Nanobody mutations against Malassezia translation machinery-associated protein 16

A lysine on a loop of the target pairs with an aspartate of the starting nanobody and lies against its phenylalanine and isoleucine side chains. The rest of the site spans that loop and neighbouring helical surface, mixing aromatic and acidic residues. The target is translation machinery-associated protein 16 from Malassezia, possibly a single domain of it. All structures and outcomes here are computed by a prediction model, and real binding may differ.

Target sequence: MTFVLLLPDEKTHLPDLYAFHDFVTTFYLGRHDEELATLRQEQRPGRPKSKRLMELEDLQASEQQEYREGMDVPDLCNETNVALLRAWKGDPQAIPLFRFVRISSSDRDLCRVVQAGTHKQLQNA

Starting nanobody (VHH): DVQLVESGGGLVQPGGSLRLSCAYSGSSLDIFFMDWYRQAPGKERELVAGIYRSLYRGADSTNYADSVKGRFTISRDSAKNTVYLQMNSLKPEDTAVYYCNAIEPRRSRMESYWGQGTQVTVSS

Modelled complex:
Amino acid sequence: MTFVLLLPDEKTHLPDLYAFHDFVTTFYLGRHDEELATLRQEQRPGRPKSKRLMELEDLQASEQQEYREGMDVPDLCNETNVALLRAWKGDPQAIPLFRFVRISSSDRDLCRVVQAGTHKQLQNA
Amino acid sequence: DVQLVESGGGLVQPGGSLRLSCAYSGSSLDIFFMDWYRQAPGKERELVAGIYRSLYRGADSTNYADSVKGRFTISRDSAKNTVYLQMNSLKPEDTAVYYCNAIEPRRSRMESYWGQGTQVTVSS
């Protein structure tokens, strides 16, 4: 599940950690917001929630909790990492090649590298 | 759709200054990033400076290519829908066409818009 494809091609990387948080919240965590709004508008008072609505609300709550506690995401502030992720064909066995960081809504100034990435280009950057 | 118009380019001597302007317009202007790029003949386009409004901090945040730090300043006047690039201490290496780029969220994707470019020539 790579949201890096939402970043326009000319944007080689995000400029800082605050832009990274804004990107994650807007385009990853909020990716179901329109569907949720539609399903909630269609929900009639006193009727059971649809299965889809319950699934999305549960997913949203789970992802918000993960973000509060520490969410591991691809490092989109690293230009080389973004380029590698864009070239990635979706093979899950390639995931160790990429750089991942942990970010949290509880402390937006903290960014911890949790996987440096084994790709050659990341080892020399 | 978003329209961008650059202006302010020209011929200037080394050590001189220019201010580029990028006026933006459209029916919905929720701009996420405003960037200046440049492209010299035979070279790839490169990012020069960027500005975005941080939702968390409620303020504009700026960034610069290493080659222009301390000489160029990006700023935004939201009341005039204009982004500026103040270029001081210009060098022949700064000669390029300068392009304004705007990135705007639209539903489930970011949209990217470009201006036509303005030529900057630094030469004796």

Numbering is sequential along each chain, with no antibody scheme. Every mutation is in the binder, and each step is made on the running best and compared with it.

Step 1 combines S54D in CDR2 with N101P in CDR3. Ser54 only grazes the target's Tyr18 and Asp22, and Asn101 grazes its Glu10. The predicted effect is strongly negative, and the pair is dropped. The model cannot place this variant reliably. An aspartate near target Asp22 may be repelled, or proline may distort the base of CDR3, but the two cannot be separated.

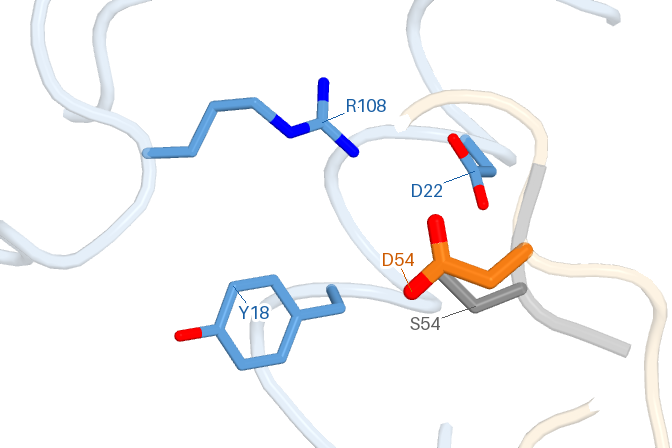
S54D beside target Tyr18, Asp22 and Arg108, with the old side chain gray, the new one orange and target residues blue. In every panel, a dashed line is a polar contact in that particular model; the text counts only contacts that most of the models share.

Step 2 is S28V, at a CDR1 serine with no steady target contact. Computed binding stays about level, and the serine is retained. Valine makes no steady contact either, which probably explains the indifference. Elsewhere, binder Ser61 loses a hydrogen bond to target Asp16 at no evident cost.

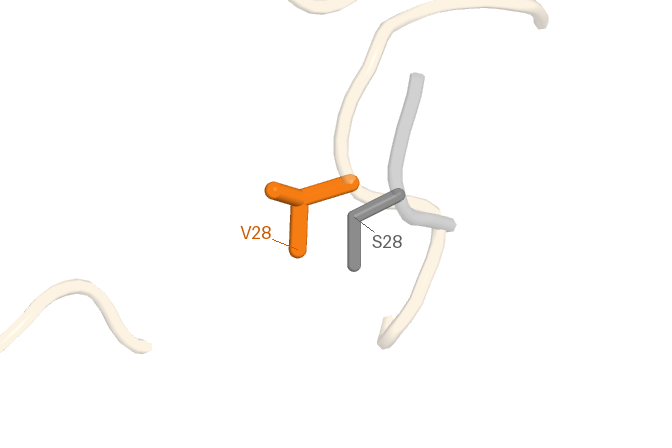
S28V, with no target residue close enough to be drawn.

Step 3 puts two lysines in CDR3, R107K and S112K. Arg107 brushes target Glu34, while Ser112 hydrogen-bonds to target Glu10. The variant is predicted to bind worse and is set aside. Lysine near a glutamate looks attractive, but no dependable pose emerges. It may be too long for the serine's place, although R107K could also contribute.

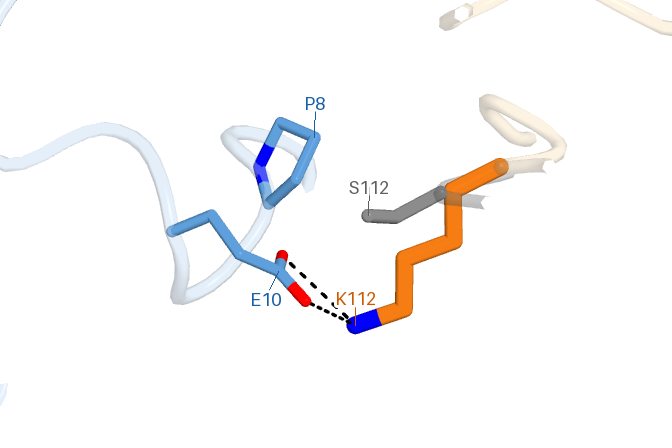
S112K near target Pro8 and Glu10.

Step 4, P105R, replaces a CDR3 proline that rests on target Phe27. It is expected to enhance affinity greatly, and the variant becomes the running best. Arg105 lies against both Thr26 and Phe27 of the target. Binder Phe32 also reaches Thr26, and binder Arg57 and Trp114 gain hydrogen bonds to target Tyr18 and Glu10, respectively. Arginine's long side chain probably covers more of the helix, and removing proline may let the loop settle better.

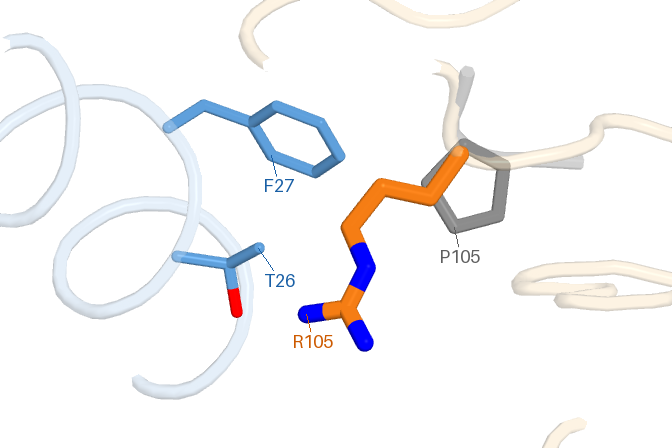
P105R with target Thr26 and Phe27.

Step 5 tests F33S in CDR1, where the phenylalanine sits against the target's Lys11, Leu14, Pro15 and Ala19. Computed binding goes down sharply, so Phe33 stays. The serine variant has no trustworthy placement. A small polar side chain presumably leaves this largely nonpolar patch uncovered.

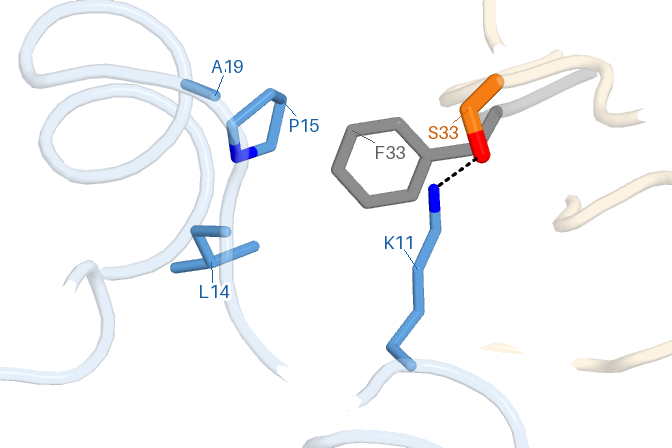
F33S among target Lys11, Leu14, Pro15 and Ala19.

Step 6 pairs F33Y, at that same patch, with Y52G in CDR2. Tyr52 lies against the target's Pro15, Asp16 and Ala19, hydrogen-bonding to Asp16 and the Ala19 backbone. Together they are predicted to destabilize the complex severely, and neither is kept. The binding arrangement is again uncertain. Glycine removes both the ring and its hydroxyl, a plausible cause, but an extra hydroxyl at position 33 may also fit poorly.

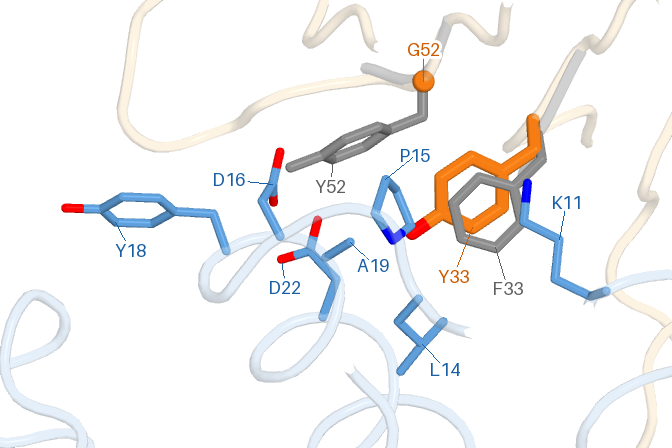
F33Y and Y52G laid onto the earlier design's pose, with target Lys11, Leu14, Pro15, Asp16, Tyr18, Ala19 and Asp22.

Step 7 removes two hydroxyls through Y52F and S112A. The tyrosine's bonds to target Asp16 and Ala19, and the serine's to target Glu10. The predicted effect is large and negative, leaving the running best unchanged. Phe52 still rests on Pro15 and Ala19 without hydrogen bonds, and Ala112 hardly reaches Glu10. Other contacts lapse too, including a salt bridge from binder Arg107 to target Glu34. The missing hydrogen bonds are a likely cause, though this step cannot apportion the loss.

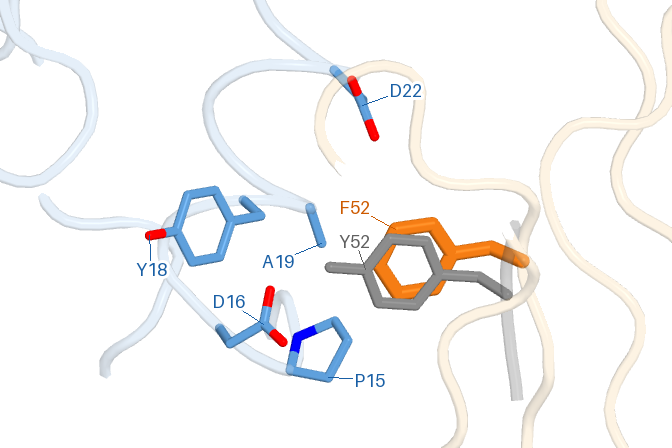
Y52F with target Pro15, Asp16, Tyr18, Ala19 and Asp22.

Step 8 is S112V alone, again changing the serine bonded to target Glu10. Predicted affinity is essentially unchanged, and valine is not adopted. It lies against target Pro8 and Glu10, perhaps making up for the hydrogen bond, while binder Trp114 loses its own bond to Glu10. Since the serine's hydroxyl appears dispensable, Y52F becomes the likelier cause in step 7, although alanine offers less packing than valine.

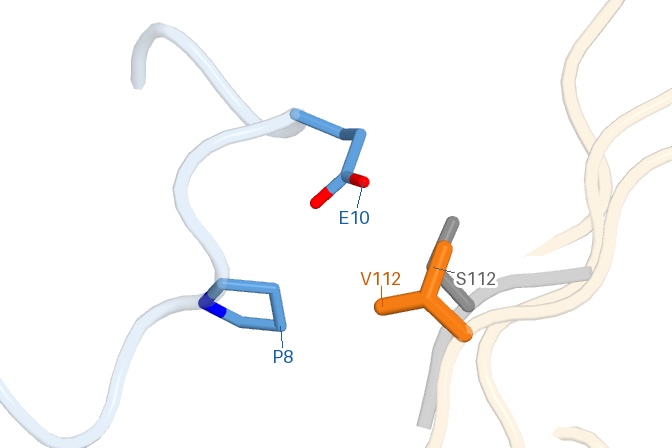
S112V beside target Pro8 and Glu10.

Step 9 joins Y52V to S108R in CDR3. Tyr52 holds the target's Pro15, Asp16 and Ala19, whereas Ser108 skims its Leu6, Phe27 and Arg31. This variant is predicted to bind far worse and is discarded. The model finds no convincing pose. Valine lacks tyrosine's reach and hydroxyl, and an arginine near target Arg31 may add repulsion.

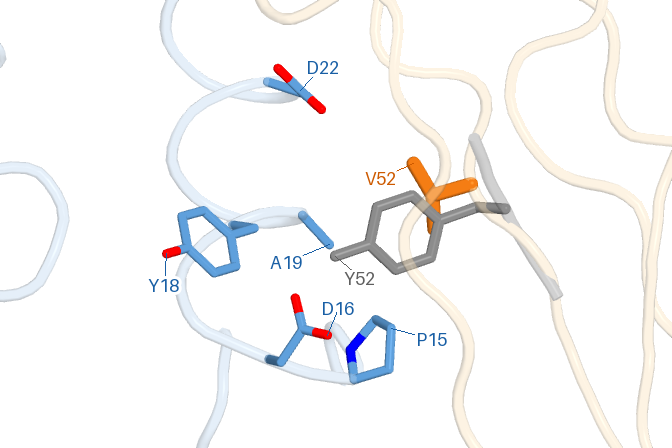
Y52V with target Pro15, Asp16, Tyr18, Ala19 and Asp22.

Step 10, R109T, changes a CDR3 arginine that just brushes target Phe27. The predicted effect is neutral, and the running best keeps Arg109. Threonine makes only glancing contact with target Leu6 and Phe27, suggesting that this side chain contributes little. Binder Phe32's contact with target Thr26 and binder Arg57's hydrogen bond to target Tyr18 disappear without apparent penalty.

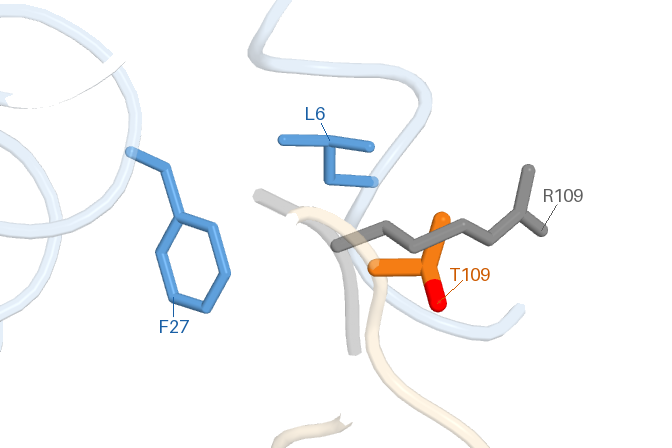
R109T near target Leu6 and Phe27.

Step 11 alters CDR3 neighbours with R107G and S108L. Arg107 forms a salt bridge with target Glu34, and Ser108 lightly touches the target's Leu6, Phe27 and Arg31. Computed binding goes up, and both mutations join P105R in the running best. Gly107 gives up the salt bridge and only grazes Phe27, while Leu108 settles against Phe27 and Arg31. Leucine plausibly suits the aromatic ring and the arginine's nonpolar stem, and glycine may help the loop turn. Neither is tested alone, so the credit belongs to the pair.

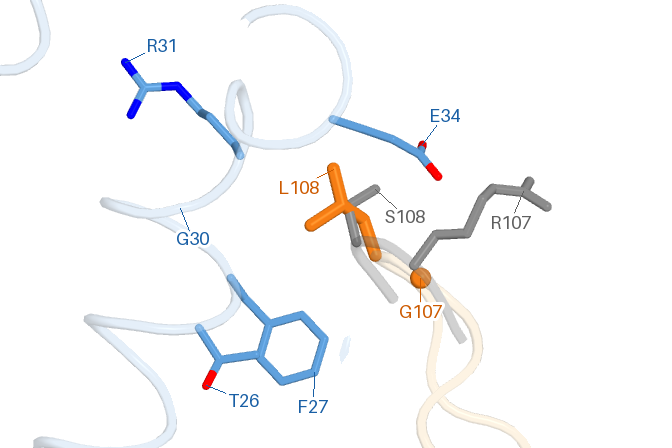
S108L and R107G with target Thr26, Phe27, Gly30, Arg31 and Glu34.

Step 12 reverses a charge in CDR2 with R57E, where the arginine lies against target Tyr18. It is expected to reduce affinity and is not carried forward. Glu57 still touches Tyr18, but binder Tyr56 loses its hold on that ring, even as binder Ser61 regains its bond to target Asp16. Negative charge may be unwelcome on a face bearing Asp16 and Asp22.

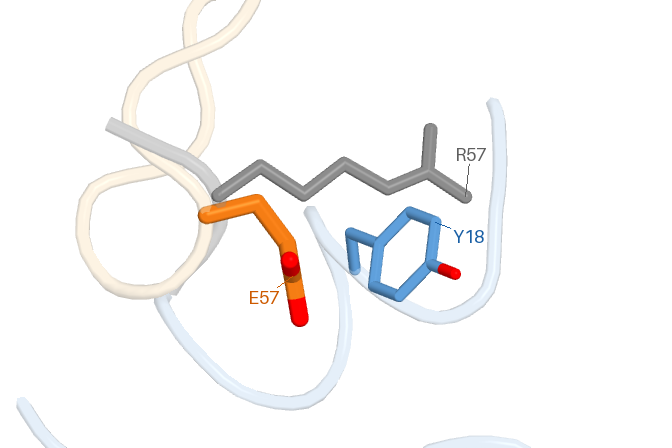
R57E beside target Tyr18.

Step 13 combines F33T with Y56W in CDR2. Phe33 now contacts the target's Lys11, Leu14 and Pro15, and Tyr56 its Tyr18 and Arg108. A steep fall in affinity is predicted, so both original residues remain. Trp56 keeps the tyrosine's partners, but Thr33 scarcely reaches Lys11, and binder Phe32 shifts from target Asp22 to Leu14 and Phe23. The lost packing at position 33 is the likelier cause, in line with F33S, though tryptophan is not cleared.

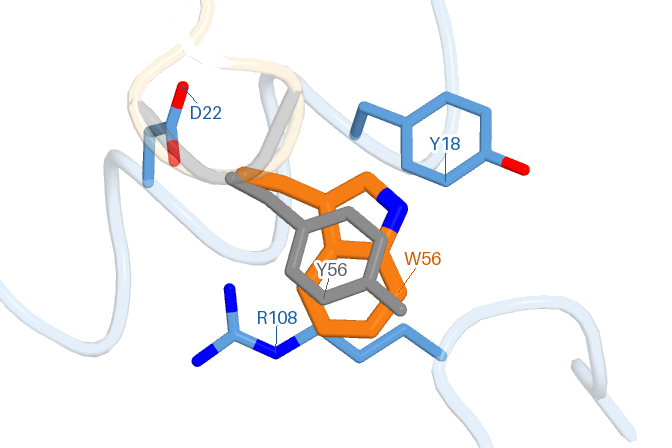
Y56W with target Tyr18, Asp22 and Arg108.

Step 14 brings together Y56F and R109P. Tyr56 rests on the target's Tyr18 and Arg108, and binder Arg109 is at the fringe of target Phe27. The pair is predicted to destabilize the complex and is left behind. Phe56 keeps the same partners, and the binder's Pro109 and Leu108 both meet target Leu6, but binder Arg105 comes off target Thr26 and Phe27. Since threonine is tolerated at 109, proline may be reshaping the loop, although Y56F could share the blame.

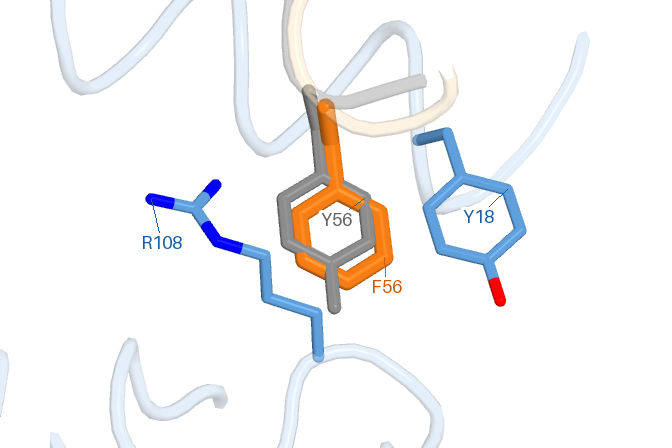
Y56F with target Tyr18 and Arg108.

Step 15 is F33L, replacing the ring that contacts the target's Lys11, Leu14 and Pro15. Computed binding goes down, and phenylalanine is kept. Leu33 touches Lys11 and Pro15 but misses Leu14, while binder Phe32 picks up target Phe23. Hydrophobicity seems to recover only part of what the larger, flat ring provides.

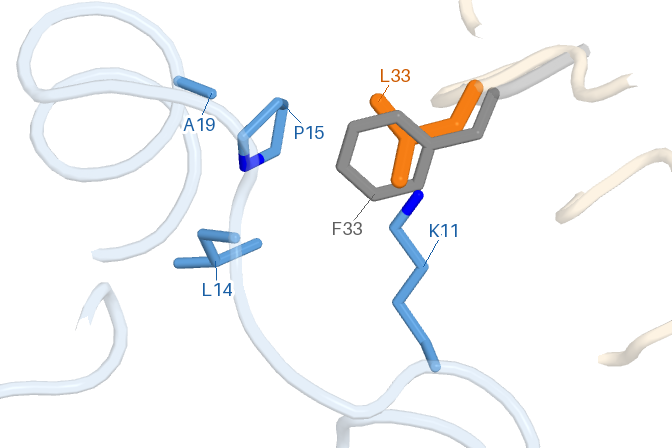
F33L among target Lys11, Leu14, Pro15 and Ala19.

The best design overall is that of step 11, carrying P105R, R107G and S108L. It is predicted to bind far better than the start, with a confidently modelled interface.

Final sequence: DVQLVESGGGLVQPGGSLRLSCAYSGSSLDIFFMDWYRQAPGKERELVAGIYRSLYRGADSTNYADSVKGRFTISRDSAKNTVYLQMNSLKPEDTAVYYCNAIERRGLRMESYWGQGTQVTVSS

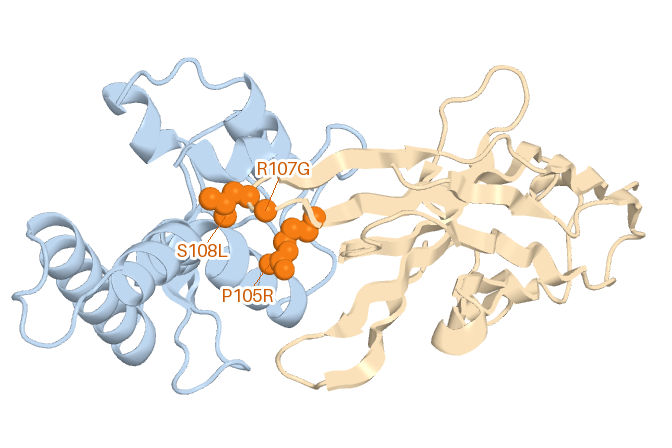
The final complex, with the target pale blue, the binder pale orange and side chains that differ from the start as orange spheres.

For this target, the predictions favor phenylalanine at binder position 33, covering target Lys11, Leu14 and Pro15. They also favor tyrosine at 52, with its ring on target Pro15 and Ala19 and its hydroxyl available for hydrogen bonds, though that position is only changed alongside others. In CDR3 they favor long side chains around target Phe27: arginine at 105, and leucine at 108 together with glycine at 107. Binder Tyr56 and Arg57 cover target Tyr18. The salt bridge from binder Asp35 to target Lys11 and the packing of binder Ile103 and Met110 on target Pro8 persist in the final model but are untested.

Binder positions 28, 109 and 112 accept valine, threonine and valine, respectively, without predicted gain. The predictions argue against smaller side chains at 33 and glutamate at 57. On the weaker evidence of paired mutations, they also disfavor replacing Tyr52, or placing aspartate at 54, arginine at 108, lysine at 112, or proline at 101 or 109.